# DUF3168 domain-containing protein: nanobody mutation log

The target is a DUF3168 domain-containing protein from Hyphomicrobiales.

Target sequence: MTLVRDIIARLLELQTVFKTVGGAADFSLIEKRRSGTPAAYVMVADEASGENERVTGRILQRLETDIAVVIVTDNLSGARMGQAADDIEGLKAFVRARLIGFEPSDAAEPVSHISGDLIKAHGGAVWFEDRYSVPTYLEEQP

Starting nanobody (VHH), numbered sequentially along the chain shown: EVQLVESGGGVVQPGGSLRLSCVASRIDLSLDYVAWYRQTPGNQRDWLATIDIDGDTYYADSVKGRFTVSRDNAKNTVYLQMNSLRPEDTALYYCRDMFDDYWGQGTLVTVSS

Predicted complex (target, then binder):
């Protein structure tokens, strides 16, 4: 199972405010393909393994996984006034409301927020990165 | 004028299957995210499934494993294959073009016990 696919589906649920919710491959092609804004791109940002937790038997390690959600909006033209969900602050709130406490199928603990960083703001476009902790386990297969 | 037209709805017994179609005109569905929703009276539209530009698919938990979304680019058509239908699947089914936010008029699915 993939954490990224579960998070993408979570952001698509109900009446999503995003025109695009994609993964790393979609993000890598953002300047080469038509995409709708506001957009969210979900990817693994970092992984760090803990030590083996078993004295004997198959290897079991905790995997500390950080998930980045990159929010992209375009306020250059058609900037709608007064629609908080289209503002970067409204988009951040939407993602945080959907993800904090969510339990992807492979997660060891519910999703929690780590940090947020402005990536760039240029030409009426804003790119903002939220980071989330989604710990899992790695286990030796039979 | 952009137009999305759903079809394939009808009456089916529990456990049955239906395939819905969403045909677009004046917009290329292969360059867009396309989603399926359903609505029962008095409720908001519920998201069911999305197919992205690369053909990756995502599903709501209530339909995962029973419904499959697919696309035929040659026909500018997106399908929703619905299997193992249950009475609670009775609803008006819509397709939605995400980038330009167009909706079809809906096609009715009735699963009668």
């Amino acid at each position: 199972m993939t954490l990224v696919r579960d998070i993408i589906a979570r952001l698509l649920e109900l009446q999503t405010v995003f025109k695009t919710v994609g993964g790393a491959a979609d993000f890598s092609l953002i300047e080469k393909r038509r995409s709708g804004t506001p957009a969210a791109y979900v990817m693994v940002a970092d992984e760090a393994s803990g030590e083996n937790e078993r004295v004997t038997g198959r290897i079991l390690q905790r995997l500390e996984t950080d998930i980045a959600v990159v929010i992209v909006t375009d306020n250059l033209s058609g900037a709608r006034m007064g629609q908080a969900a289209d503002d970067i602050e409204g988009l951040k709130a939407f993602v945080r409301a959907r993800l904090i406490g969510f339990e992807p199928s492979d997660a060891a603990e519910p999703v929690s927020h780590i940090s947020g960083d402005l990536i760039k703001a240029h030409g009426g476009a804003v790119w903002f990165e939220d980071r989330y902790s989604v710990p899992t386990y790695l286990e030796e297969q039979p | 004028e952009v137009q999305l037209v759903e079809s394939g709805g009808g009456v089916v017994q529990p456990g049955g299957s239906l395939r819905l179609s969403c045909v677009a005109s004046r917009i290329d569905l292969s360059l867009d995210y396309v989603a399926w929703y359903r609505q029962t009276p008095g409720n908001q539209r519920d998201w069911l499934a999305t197919i992205d530009i690369d053909g990756d698919t995502y599903y709501a938990d209530s339909v995962k494993g029973r419904f499959t979304v697919s696309r035929d680019n040659a026909k500018n058509t997106v399908y929703l294959q619905m299997n193992s239908l249950r009475p609670e699947d009775t609803a008006l089914y819509y397709c939605r073009d995400m980038f330009d936010d167009y909706w079809g008029q809906g096609t009715l699915v009735t699963v009668s016990s």

All structures here are computed models, and the direction of every binding change is likewise a computational prediction that no measurement has confirmed.

## 1. Y33L + T50M

The mutant with Y33L in CDR1 and T50M in CDR2 ranks better than the starting design, so both mutations enter the template. Y33 sits against target T20 and V21 and hydrogen-bonds to the backbone of V21; L33 gives that up and rests against target D26 instead. Position 50 keeps its contact with target L12, where the larger, hydrophobic M50 is probably the better match. The whole pose shifts as well: binder D32 now forms a salt bridge with target R33, while binder D54 loses its own. The two mutations are not separated, so neither can claim the gain.

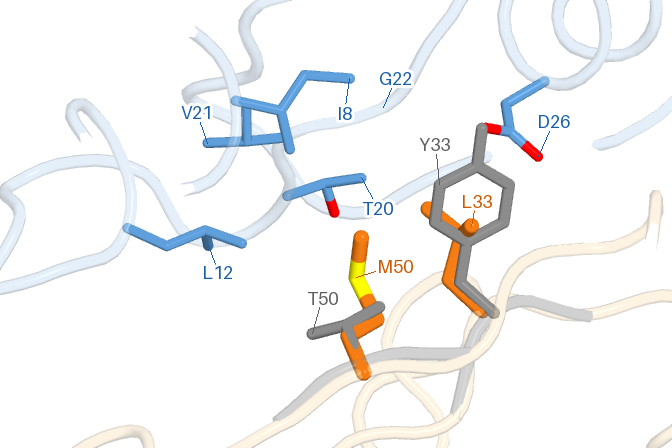
Close-up of Y33L + T50M with the old binder laid onto the new pose, showing target I8, L12, T20, V21, G22 and D26 (old side chains gray, new ones orange, target residues blue). Here and below, any dashes link polar atoms that lie close in one sampled model; the text follows the consensus of the predictions, so the two can differ.

## 2. I53L + D100E

Pairing I53L in CDR2 with D100E in CDR3 is predicted to diminish binding, and the template stays as it is. I53 touches target A25, D26 and L29; L53 keeps D26 and L29 but loses A25. E100 preserves the salt bridge that D100 makes with target R33. The lost A25 contact may contribute, but both changes are conservative and the contacts explain the result only in part.

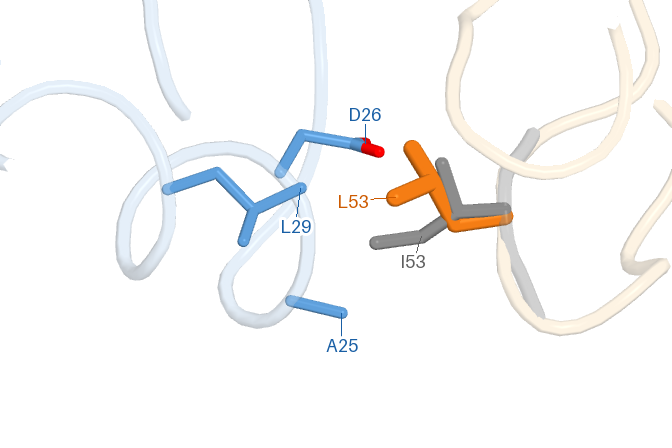
Close-up of I53L with target A25, D26 and L29.

## 3. D32N + D101P

This mutant, with D32N in CDR1 and D101P in CDR3, ranks far worse, and the template is unchanged. In the template, D32 pairs with target R33 and D101 with target K19, both as salt bridges. Neither N nor P carries a charge, so both pairings become impossible. The model no longer places the mutant reliably on the target, which fits the loss of two charge pairs, though the share of each is unknown.

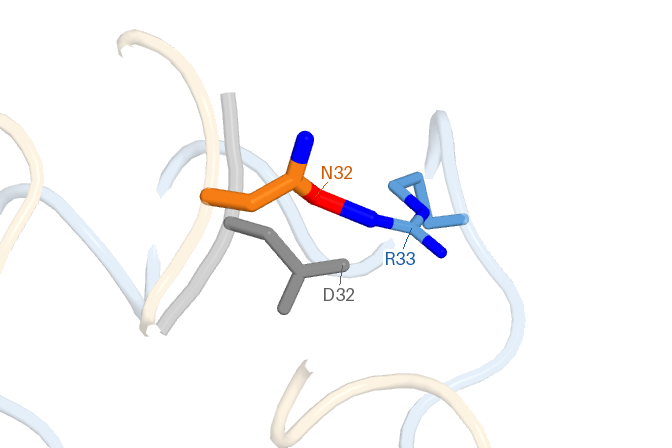
Close-up of D32N with target R33.

## 4. L31E + I53T

With L31E in CDR1 and I53T in CDR2, the mutant ranks far better and becomes the new template. Position 31 hydrogen-bonds to target R33 through its backbone before and after, but E31 also brings a negative charge near that basic residue. At position 53, the hydrophobic contact with target A25 and D26 gives way to hydrogen bonds with D26, one of them from the T53 backbone, while L29 stays in touch. Both changes plausibly match the target's charge and polarity better; which matters more is not resolved.

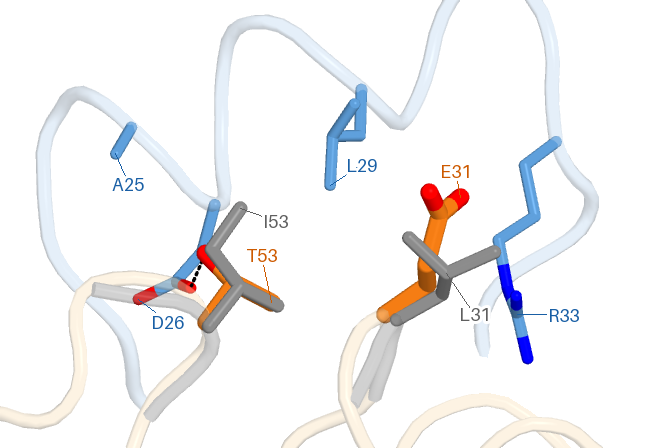
Close-up of L31E + I53T with target A25, D26, L29 and R33.

## 5. E31L + F99D

Reverting position 31 with E31L while adding F99D in CDR3 is expected to give a far weaker binder, so the template holds. F99 touches target T20, D26, I30, R33, S35 and Y41, and shares a backbone-to-backbone hydrogen bond with G36. D99 keeps only R33, now through a salt bridge, and S35. Binder D32 and D100 both lose their salt bridges with R33, perhaps because the new acid competes for it. The L31 backbone still reaches R33.

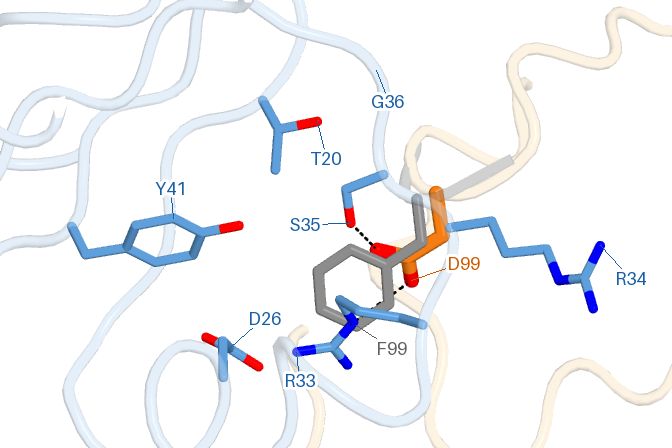
Close-up of F99D with target T20, D26, R33, R34, S35, G36 and Y41.

## 6. M98Q + F99D

The predicted effect of M98Q plus F99D, both in CDR3, is strongly negative, and the template does not change. Q98 retains the backbone hydrogen bond that M98 makes to target T20. D99 again forms a salt bridge with target R33 and this time keeps the backbone link to G36, yet the other F99 contacts vanish, as do the salt bridges from binder D32 and D100 to R33. A small charged side chain seems a poor substitute for a broad aromatic one here.

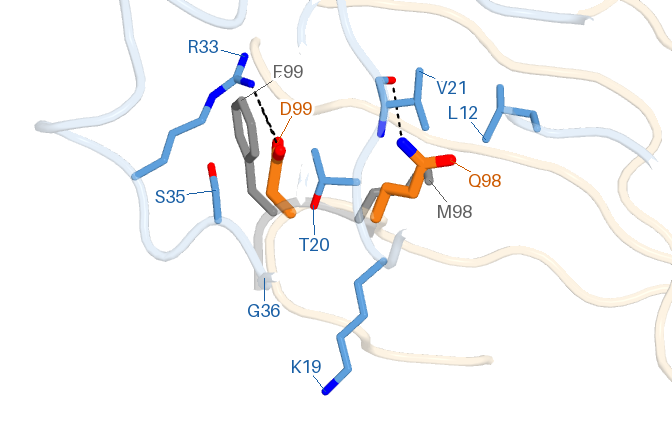
Close-up of M98Q + F99D with target L12, K19, T20, V21, R33, S35 and G36.

## 7. T57G + F99E

T57G in CDR2 and F99E in CDR3 together rank far worse, leaving the template in place. The T57 backbone hydrogen-bonds to target R5, a bond G57 does not keep. E99 holds only a hydrogen bond to target S35 out of everything F99 touches. A new salt bridge between binder K64 and target D6 does not rescue the prediction. The loss of the aromatic surface is a likely factor, but T57G may add to it.

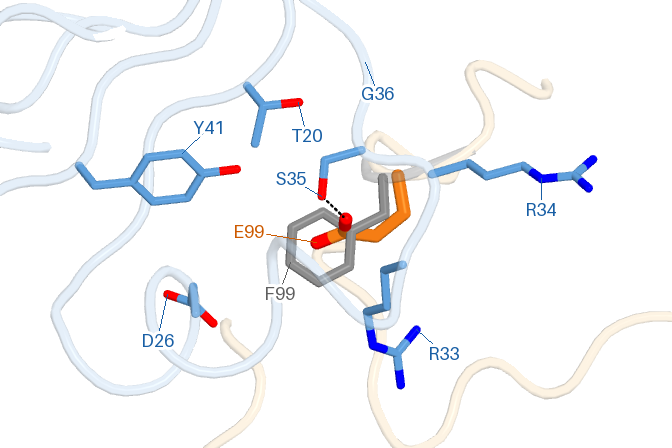
Close-up of F99E with target T20, D26, R33, R34, S35, G36 and Y41.

## 8. R96E + M98F

The mutant carrying R96E and M98F in CDR3 is predicted to be a far weaker binder, and the template remains. R96 hydrogen-bonds to the backbone of target K19, while M98 uses its own backbone to bond with T20. The mutant has no dependable pose, so its new contacts cannot be read. R96E reverses the charge and removes the side chain that makes the K19 bond, a plausible cause; the part played by M98F is unclear.

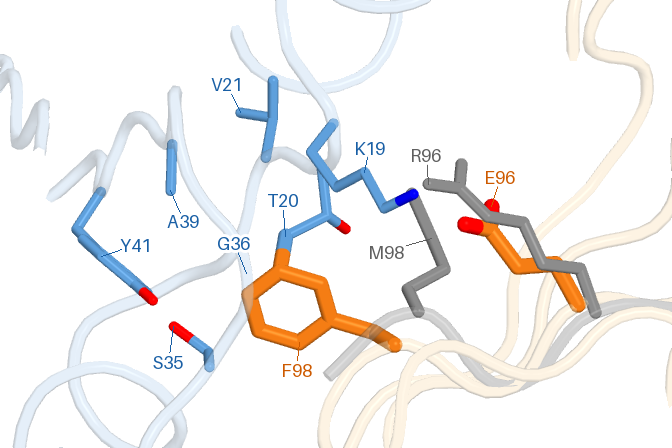
Close-up of R96E + M98F with target K19, T20, V21, S35, G36, A39 and Y41.

## 9. I27H + Y58K

Combining I27H in CDR1 with Y58K in CDR2 ranks far worse, and the template stands. I27 has no steady contact with the target, whereas Y58 lies against target R5 and I8. K58 would put a positive charge beside the positive R5, which probably disfavors this arrangement. The predicted pose is too uncertain to show where either new side chain goes.

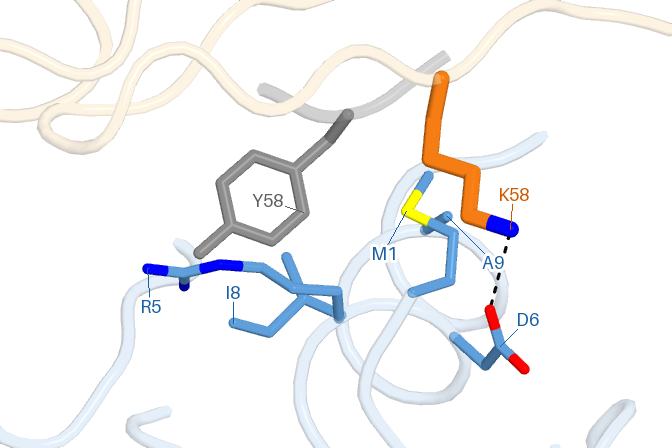
Close-up of Y58K with target M1, R5, D6, I8 and A9.

## 10. Y58N + D101T

For Y58N in CDR2 with D101T in CDR3, the predicted effect is again strongly negative, so nothing is carried forward. N58 lacks the aromatic ring that Y58 lays against target R5 and I8, and T101 cannot form the salt bridge that D101 makes with target K19. Either loss could hurt. The model settles on no trustworthy placement, and the pair does not show which counts more.

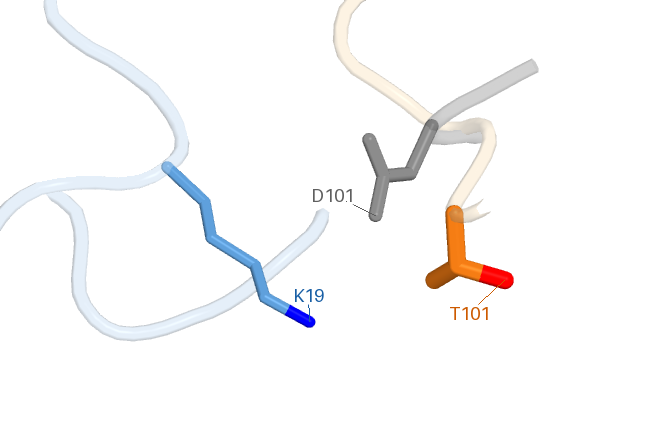
Close-up of D101T, laid onto the earlier design's pose, with target K19.

## 11. D52E + F99A

D52E in CDR2 plus F99A in CDR3 is predicted to diminish binding greatly; the template is kept. D52 already sits near target D26, a like charge, and E52 retains that charge on a longer side chain. A99 is far too small to cover the target surface that F99 spans, a likely reason for the drop. No contacts can be assigned to the mutant with confidence.

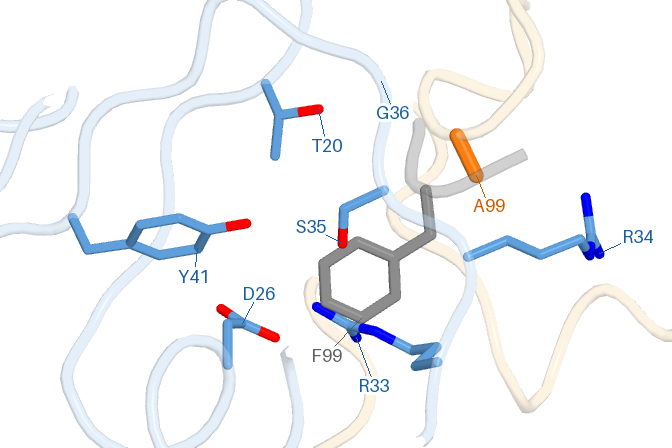
Close-up of F99A with target T20, D26, R33, R34, S35, G36 and Y41.

## 12. D32R + L33W

The double CDR1 mutant D32R + L33W ranks far worse, and the template is retained. D32 forms a salt bridge with target R33; R32 would set positive against positive. L33 rests against target D26, and W33 is much bulkier. Charge repulsion is the simpler explanation, but without a reliable pose the effect of W33 cannot be judged.

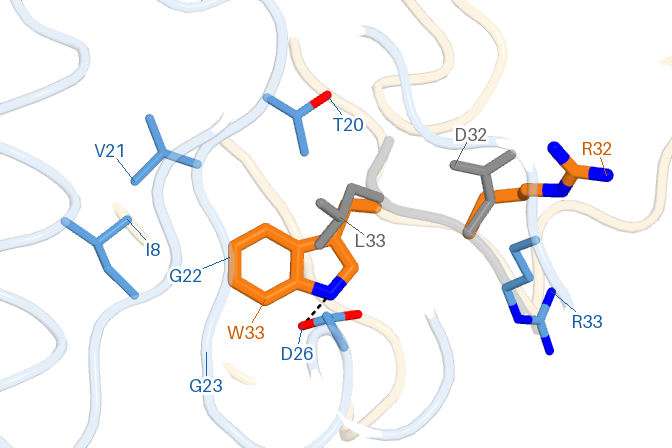
Close-up of D32R + L33W with target I8, T20, V21, G22, G23, D26 and R33.

## 13. T53M + F99Y

Mutating T53M in CDR2 and F99Y in CDR3 is expected to produce a far weaker binder, and the template persists. M53 still touches target L29 but loses both hydrogen bonds to D26. Y99 stays aromatic and gains a hydrogen bond to D26, yet of F99's contacts it keeps only D26 and R33. The backbone bonds from binder R45 to target Q15 and from M98 to T20 also disappear. The added hydroxyl may suit this surface poorly, though T53M could be equally responsible.

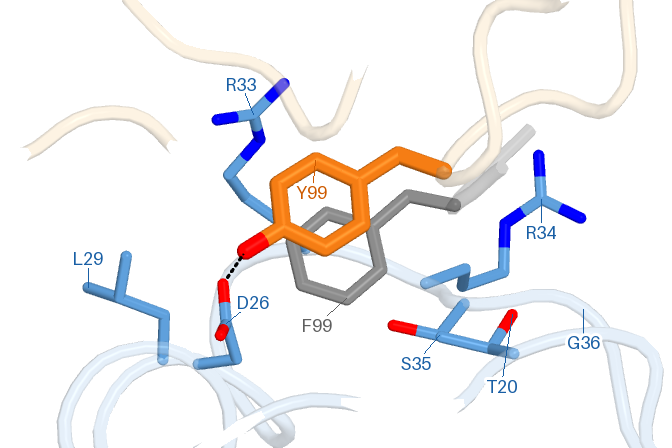
Close-up of F99Y with target T20, D26, L29, R33, R34, S35 and G36.

## 14. M98R + F99P

M98R and F99P, neighbors in CDR3, rank far worse together, with no change to the template. P99 has no aromatic ring to cover the surface around target T20, I30 and Y41, and R98 replaces a neutral side chain with a charged one. The binding pose cannot be predicted with confidence, so the fate of the M98 backbone bond to T20 is unknown. Losing the ring is a reasonable suspect, not an isolated cause.

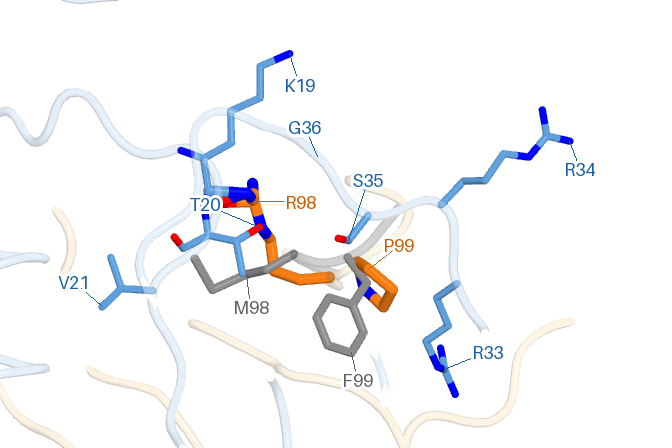
Close-up of M98R + F99P with target K19, T20, V21, R33, R34, S35 and G36.

## 15. D32Y + M98R

The mutant joining D32Y in CDR1 to M98R in CDR3 has a strongly negative predicted effect, and the template is not replaced. Y32 has no charge to offer target R33, so the D32 salt bridge cannot form. R98 adds a positive charge in a region that already contains target K19 and R33, which may compound the problem. Here too, the modelled placement is unreliable.

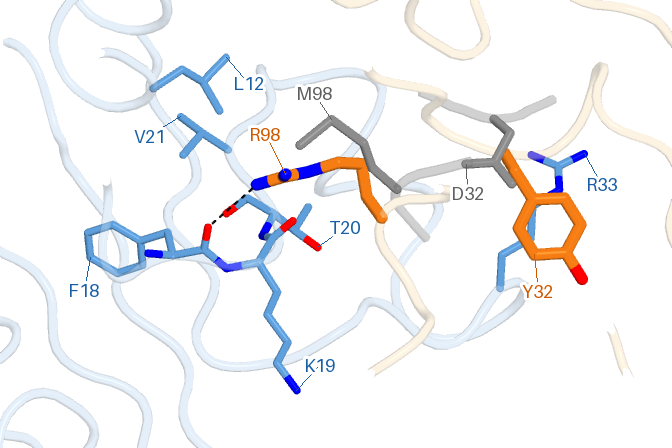
Close-up of D32Y + M98R with target L12, F18, K19, T20, V21 and R33.

## Final design

The best design is the template from trial 4, which carries L31E, Y33L, T50M and I53T. It ranks far better than the start, and its interface is predicted with confidence.

Final sequence: EVQLVESGGGVVQPGGSLRLSCVASRIDLSEDLVAWYRQTPGNQRDWLAMIDTDGDTYYADSVKGRFTVSRDNAKNTVYLQMNSLRPEDTALYYCRDMFDDYWGQGTLVTVSS

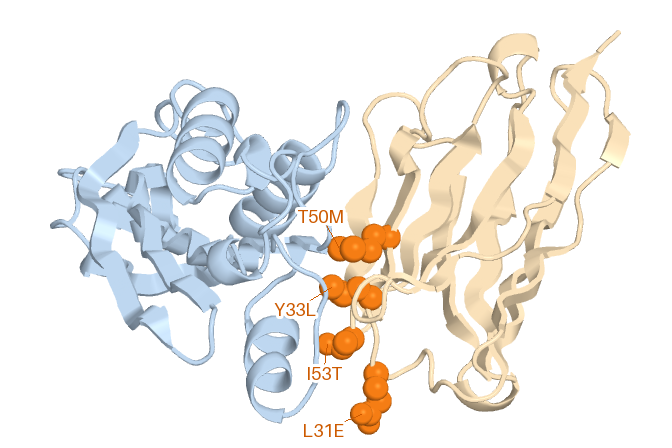
The whole final complex, with the target pale blue, the binder pale orange and the side chains that differ from the start shown as orange spheres.

## What this target wants from a binder

The predictions favor an aromatic, uncharged F at position 99, spread over target T20, D26, I30, R33, S35 and Y41. D, E, A, P and even Y all rank far worse there, although always alongside a second mutation.

Acids suit the target's basic residues. D32 and D100 pair with R33, and D101 pairs with K19. Every mutant that replaces D32 or D101 ranks far worse, again in pairs; D100E keeps its salt bridge, so its own effect is open. E31 fits the same pattern, while R96 is best left basic, since its side chain bonds to the K19 backbone.

Around target D26, a small polar T at position 53 looks better than I, L or M, because it can hydrogen-bond. On the hydrophobic side, M50 meets L12, and Y58 covers R5 and I8, where neither K nor N does well. M98 touches T20 through its backbone, yet no replacement tried there succeeds, and the contacts do not say why.

The predictions therefore advise against placing positive charge near R5 or R33, removing the acids that face R33 and K19, or trading F99 for anything smaller or more polar. Since every trial changes two positions, single mutants would be needed to settle each residue's share.